# Substitutions in a minibinder against a Hyphomicrobiales cold-shock protein

The target is a cold-shock protein from Hyphomicrobiales, and the sequence used may represent just one domain.

Target sequence: MQPYSARAPAAVTPHGIFIQPDDGGADVFVHISAVERAGLRGLNDGQKIKYEIVQDRRSGKSSADNLSVD

The site spans target residues Pro9, Ala10 and Val12 through Ile17, the helical residues Ile32, Ser33, Val35 and Glu36, and a loop from Arg41 to Asp45. The binder is a 93-residue helical miniprotein that meets it through helix 2, helix 3 and the loop between them.

Starting binder sequence: SREIRAHLEELKRLLAEPGIGLSEENIRGLEFLIRQAERQATPKVMKGLKDMAKSLEELRKRVESPRGRRITRELIELIKRVIEVYNEEVAAQ

Here is the predicted structure of the unmutated complex.
């Protein structure tokens, strides 16, 4: 399956950002650490991002990770 | 704007102070928001800064050192000033 794509940001918070999937699904959360792991300082308004959904087995919550920008 | 940039620079100076008493997570969060504001000041970024100020208000109550409490208050005031200047600039369009 190809990584999902989205536009950032839908919202900016002290803990990370919400991105809006291009397929119209619910906003997906990206932790600051995931942004940093991707080598990004931040995201521009309307920035297109490819990402994968990961689930934290301890919390059961899903978030975006493995971000890339073209 | 130059005025917002000046306030963001002062925020960065205060965050560089050792021994503030804020967690690394809160420091990283504010640094992240500063970087977003430096790239592009938008209503979404301002809301993030407002949320950070609210969190800092609560955290300041738990900061043990008087110096850390003072610096935290100064951070909160600067964040609010950035938002205020942004709103003034938007209103002047």
């Amino acid at each position: 399956m190809q990584p999902y794509s989205a536009r950032a940001p839908a919202a900016v918070t002290p803990h990370g950002i919400f991105i809006q999937p291009d397929d119209g699904g619910a906003d997906v959360f990206v932790h600051i650490s995931a942004v940093e792991r991707a080598g990004l300082r931040g995201l521009n308004d309307g920035q297109k991002i490819k990402y994968e959904i990961v689930q934290d087995r301890r919390s059961g919550k899903s978030s975006a990770d493995n971000l890339s920008v073209d | 704007s130059r005025e917002i940039r000046a306030h963001l620079e002062e925020l960065k100076r205060l965050l560089a102070e050792p021994g503030i008493g804020l967690s690394e997570e809160n420091i990283r969060g504010l640094e992240f928001l500063i970087r977003q504001a430096e790239r592009q000041a938008t209503p979404k970024v301002m809301k993030g800064l407002k949320d950070m100020a609210k969190s800092l208000e609560e955290l300041r109550k738990r900061v043990e050192s008087p110096r850390g409490r003072r610096i935290t208050r100064e951070l909160i005031e600067l964040i609010k000033r950035v938002i205020e200047v942004y709103n003034e600039e938007v209103a002047a369009q």

Nothing here is measured experimentally; all structures and binding effects are computational predictions. Each step modifies the baseline, the best design so far, and is compared with it.

## Step 1: Glu25→Asp, Phe32→Arg and Arg35→Phe

This triple variant seems, by prediction, to bind far less strongly than the baseline. It has no reliable pose, so only the old contacts can be read.

All three positions lie in helix 2. Glu25 only grazes target His15, Phe32 packs against target Gly16, Ile17 and Ile32, and Arg35 forms a salt bridge with target Glu36 and a hydrogen bond to the target Arg41 backbone. Placing a charge on a nonpolar patch while removing an ion pair is plausibly costly, but the individual effects cannot be separated. The starting design stays the baseline.

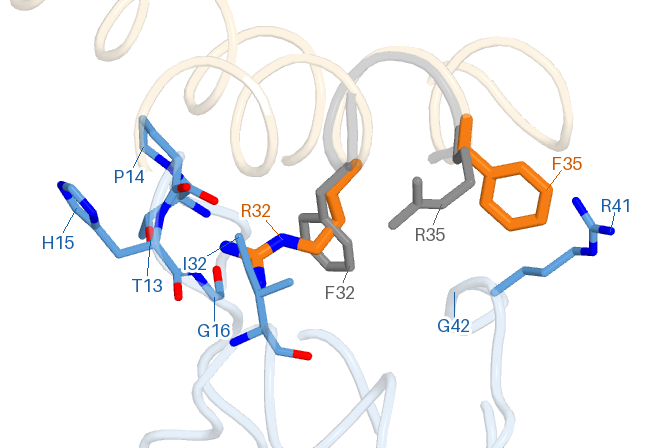
Phe32→Arg and Arg35→Phe overlaid on the earlier pose near target Gly16, Ile32 and Arg41, with old side chains gray, new ones orange and target residues blue. Only one of the repeated predictions is pictured each time, with dashes for its possible hydrogen bonds; some don't hold up in repeat predictions, and the text doesn't count them.

## Step 2: Phe32→Leu

For Phe32→Leu alone, the computed result is a large loss in binding. Again no dependable pose emerges. Leucine keeps the hydrophobic character but is smaller and not flat, which suggests that the patch at target Gly16, Ile17 and Ile32 needs the broad face of a ring. Phe32 stays.

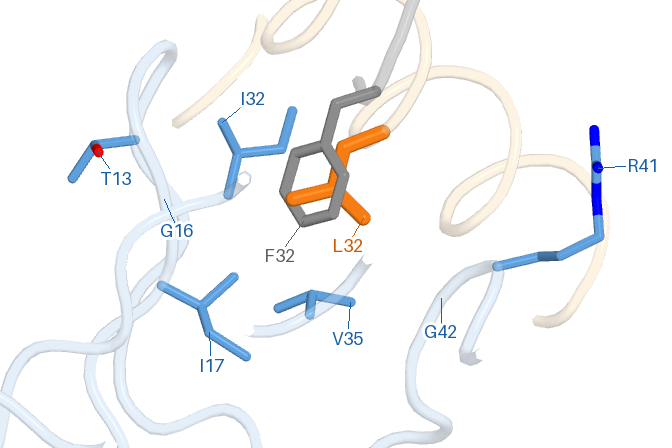
Phe32→Leu beside target Gly16, Ile17, Ile32 and Val35.

## Step 3: Arg28→Asp, Phe32→Leu and Gln40→Glu

Modelling these substitutions suggests much poorer binding, and the variant cannot be placed with confidence. In the baseline, Arg28 in helix 2 pairs with target Glu36, and the loop residue Gln40 hydrogen-bonds to the backbone of target Asp45. Both replacements could bring acid close to acid. However, Phe32→Leu causes a large loss by itself, so their contribution is unknown. None is kept.

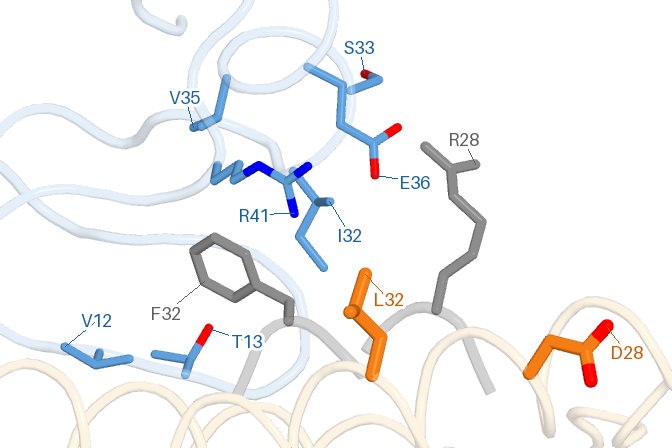
Phe32→Leu and Arg28→Asp overlaid on the earlier pose near target Ile32, Val35 and Glu36.

## Step 4: Arg39→Val

With Arg39→Val, predicted binding improves. In helix 2, Arg39 packs on target Gly42 and hydrogen-bonds to target Asn44. Valine gives up that bond and lies against target Arg41, Gly42 and Asn44. Elsewhere, binder Glu38 gains a salt bridge to target Arg41 and Phe32 reaches target Val35, while Asp51 leaves target Pro14.

A compact, neutral side chain probably fits this loop better than a long, positive one next to the target's own arginine. The variant becomes the baseline.

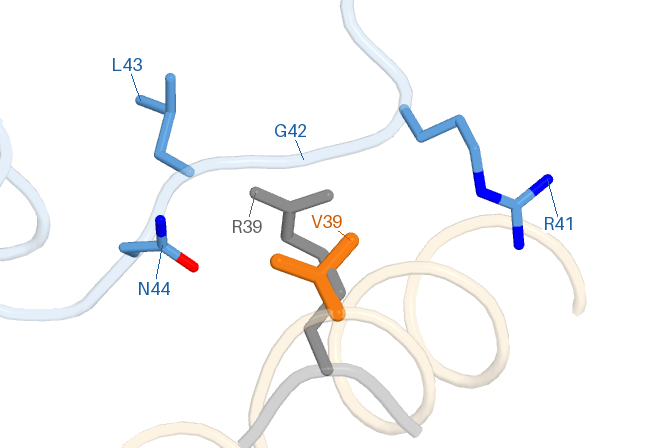
Arg39→Val beside target Arg41, Gly42, Leu43 and Asn44.

## Step 5: Glu89→Leu

The Glu89→Leu variant seems to bind about as strongly as the baseline in the model. This helix 4 position makes no lasting target contact with either side chain, so the added hydrophobic surface has nothing on the target to cover. Glu89 stays.

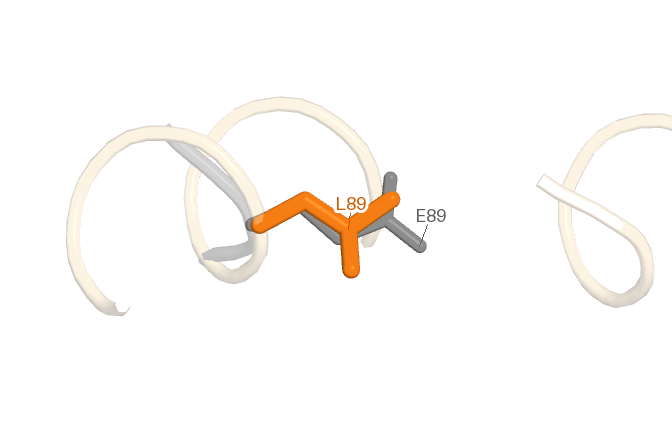
Glu89→Leu, with no target residue close enough to show.

## Step 6: Glu74→Arg

For Glu74→Arg, the predicted result is parity with the baseline. The charge reversal is also in helix 4, and neither residue engages the target. It is not carried forward.

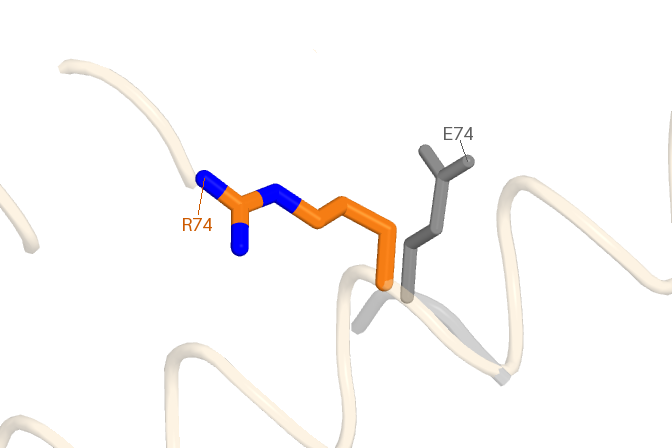
Glu74→Arg, with no target residue in range.

## Step 7: Lys44→Leu

The calculation for Lys44→Leu suggests poorer binding. Lys44, in helix 3, packs on target Pro9 and Ala10, hydrogen-bonds to the Pro9 backbone and forms a salt bridge with target Asp45. Leucine preserves the packing but loses both polar interactions, so the charged tip of lysine appears to matter. Lys44 stays.

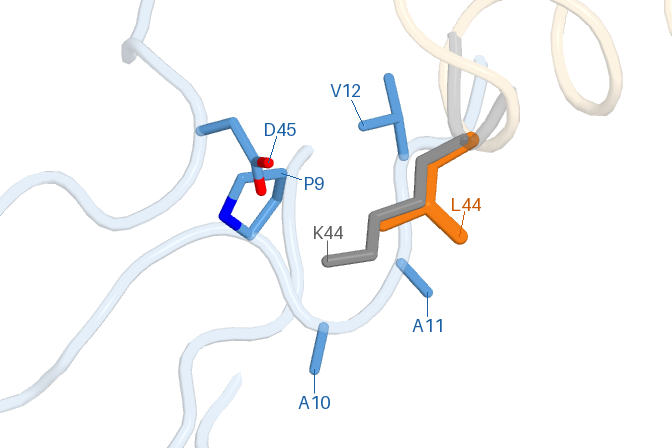
Lys44→Leu beside target Pro9, Ala10 and Asp45.

## Step 8: His7→Leu

With His7→Leu, predicted binding holds steady. Neither histidine nor leucine at this helix 1 position makes a persistent target contact, and the baseline is unchanged.

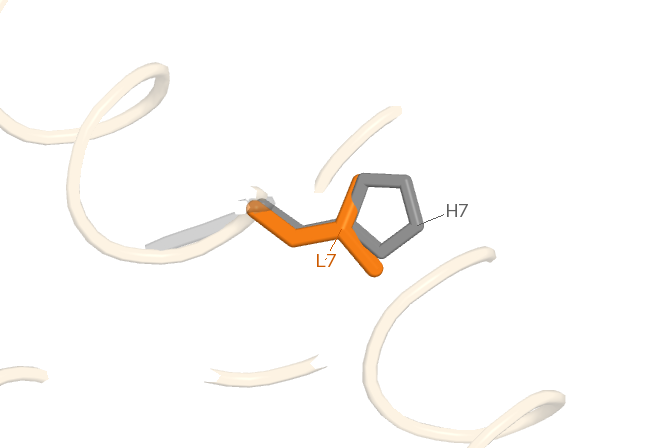
His7→Leu, with no target residue near enough to draw.

## Step 9: Asn26→Met, Pro43→Ala and Ser55→Leu

It seems from the prediction that this variant binds more strongly than the baseline. Position 26 in helix 2 and position 43 in helix 3 have no regular target contact before or after. Ser55, also in helix 3, has none either, but Leu55 packs on target Pro14, and binder Asp51 regains its contact with that proline.

Leucine suits the nonpolar proline ring, making it a plausible contributor, although the other substitutions could act through the binder's fold. None is tested alone, and all three enter the baseline.

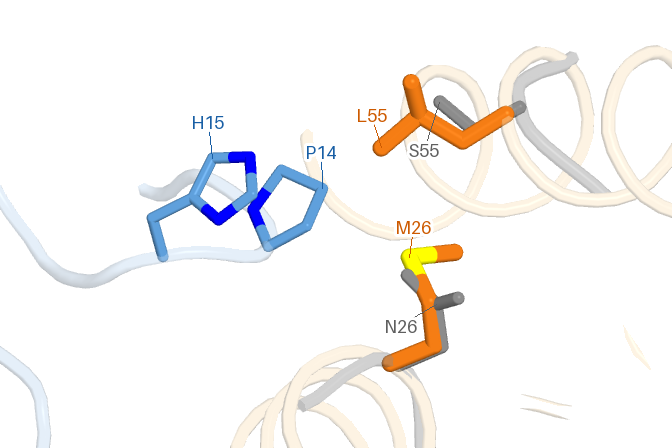
Ser55→Leu and Asn26→Met, shown with target Pro14 and His15.

## Step 10: Arg35→Gln

For Arg35→Gln, computed binding comes out level with the baseline. Arg35 pairs with target Glu36 and packs on target Arg41, whereas glutamine only brushes Arg41. This salt bridge appears dispensable, perhaps because binder Arg28 also pairs with Glu36. With no gain, Arg35 stays.

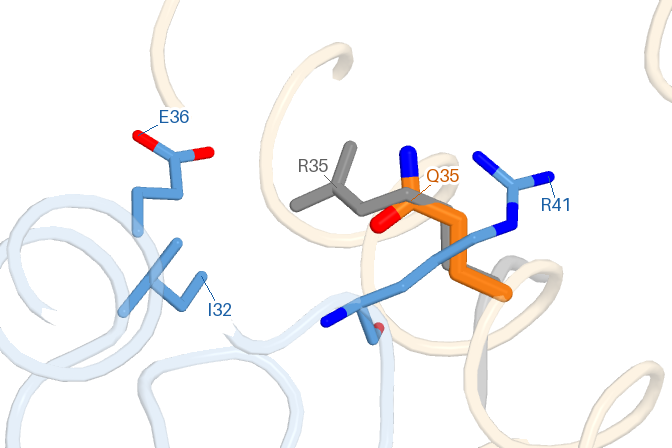
Arg35→Gln beside target Ile32, Glu36 and Arg41.

## Step 11: Lys47→Ser

Modelling Lys47→Ser suggests essentially unchanged binding. Although it shares helix 3 with Lys44, Lys47 has no stable partner on the target, and neither does serine. The substitution is set aside.

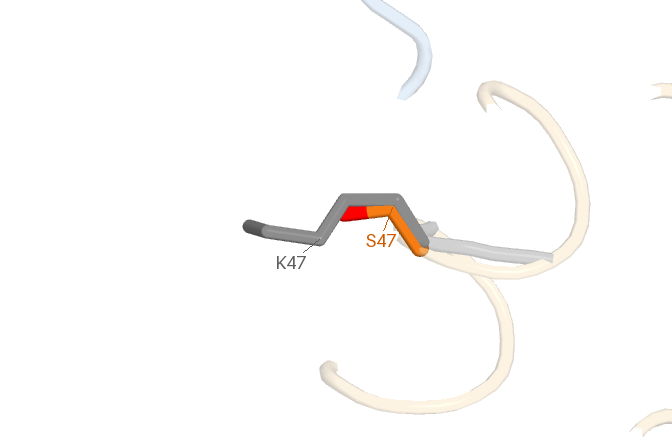
Lys47→Ser, with no target residue within view.

## Step 12: Leu59→Glu

With Leu59→Glu, binding is predicted to improve. Neither side chain at this helix 3 position makes a sustained target contact, and the only new contact is binder Gln40 packing on target Asp45. The contacts do not readily explain the gain, which may be indirect. Glu59 joins the baseline.

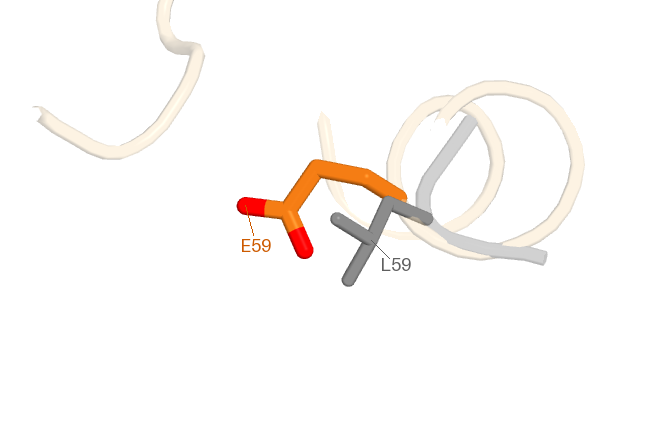
Leu59→Glu, with no target residue close enough to appear.

## Step 13: Leu55→Arg

The Leu55→Arg variant seems, computationally, to bind far less strongly than the baseline. Leu55 packs on target Pro14. Arginine keeps that contact and adds packing and a hydrogen bond with target His15, so the extra contacts bring no benefit. One possibility is that partly burying a charge beside the proline costs more than the hydrogen bond returns. Leu55 stays.

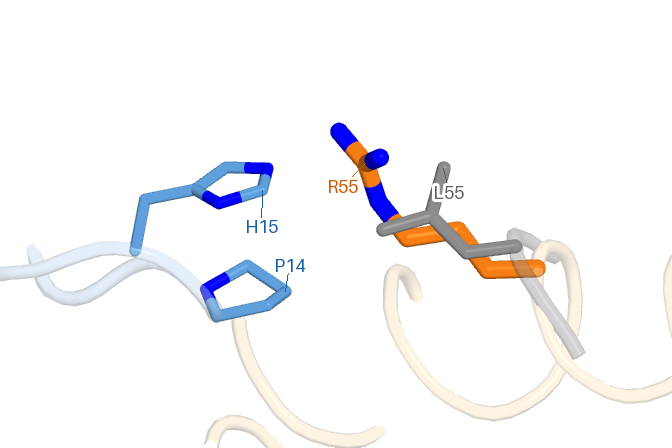
Leu55→Arg beside target Pro14 and His15.

## Step 14: Arg28→Phe

For Arg28→Phe, the predicted result is a large loss relative to the baseline. Arg28 packs on target Ile32 and forms a salt bridge with target Glu36. Phenylalanine lies against target Ile32, Val35 and Glu36 but cannot pair with the acid.

Other contacts shift too. Binder Glu25 picks up target His31 and Ile32, Phe32 trades target Gly16 for Arg41, Leu33 leaves target Pro14, and Arg35 loses its own salt bridge. Target Glu36 thus loses both positive partners, which suggests that Arg28 helps hold helix 2 in register. Arg28 stays.

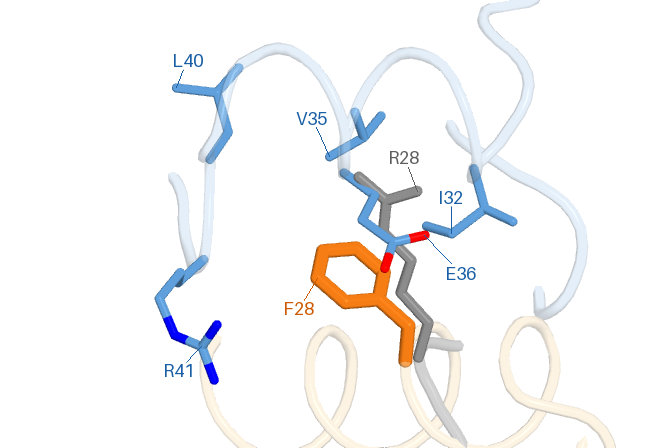
Arg28→Phe near target Ile32, Val35 and Glu36, with the old binder overlaid on the new pose.

## Step 15: Val39→Ile

The calculation for Val39→Ile suggests binding much like the baseline's. Val39 now rests on target Arg41 and Gly42. Isoleucine also touches target Asn44, and binder Arg35 gains a hydrogen bond to the target Arg41 backbone. Either branched, nonpolar residue appears to serve here, and valine is retained.

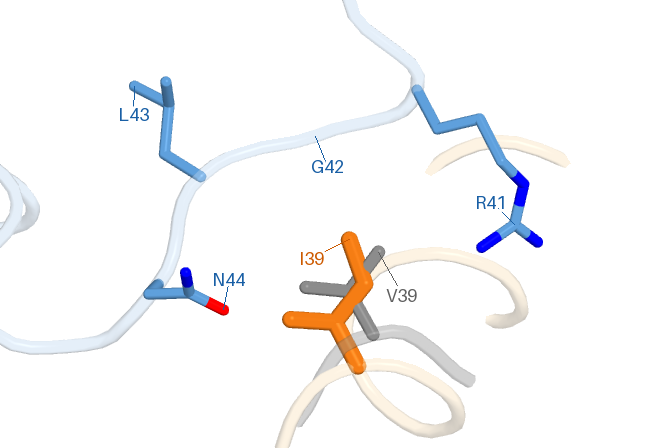
Val39→Ile beside target Arg41, Gly42 and Asn44.

## Step 16: Gln40→Thr

With Gln40→Thr, predicted binding weakens. From the loop between helices 2 and 3, Gln40 packs on target Asp45 and hydrogen-bonds to its backbone. Threonine only skims target Asn44 and Asp45, probably because it is too short to make that bond. Gln40 stays.

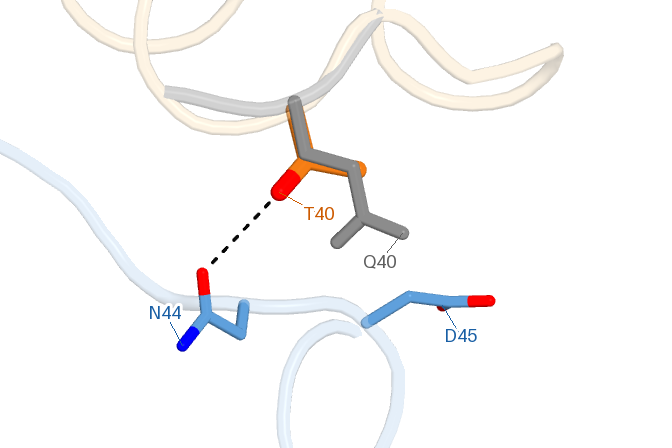
Gln40→Thr beside target Asn44 and Asp45.

## The final design

The best design is the baseline from step 12, carrying Asn26→Met, Arg39→Val, Pro43→Ala, Ser55→Leu and Leu59→Glu. It is predicted to bind far better than the start, and its interface is modelled with confidence.

Final binder sequence: SREIRAHLEELKRLLAEPGIGLSEEMIRGLEFLIRQAEVQATAKVMKGLKDMAKLLEEERKRVESPRGRRITRELIELIKRVIEVYNEEVAAQ

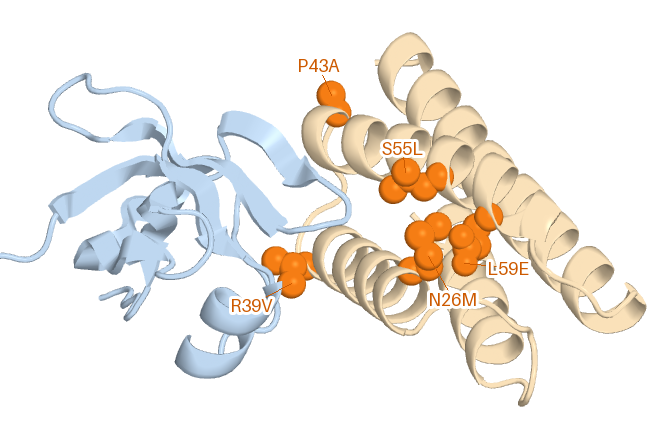
The final complex, with the target pale blue, the binder pale orange and side chains that differ from the start as orange spheres.

## What this target wants from a binder

The predictions favor an aromatic ring at binder position 32, covering target Gly16, Ile17, Ile32 and Val35, and a compact, branched, nonpolar residue at position 39 against target Arg41 and Gly42. At target Pro14 they favor leucine over arginine at position 55, alongside binder Leu33, Asp51 and Met52.

They also favor positive side chains at binder positions 28 and 44, facing target Glu36 and Asp45 respectively, and glutamine at 40 to reach the Asp45 backbone. Binder Gln36 hydrogen-bonds to the target Leu43 backbone and Glu38 pairs with target Arg41, but neither is varied. Position 35 tolerates glutamine. Away from the interface, Glu59 is favored for unclear reasons, while the substitutions at 7, 47, 74 and 89 make little difference.

The predictions argue against shrinking Phe32, shortening Gln40, making Arg28 or Lys44 hydrophobic, and placing arginine at 39 or 55, even where it supplies a hydrogen bond.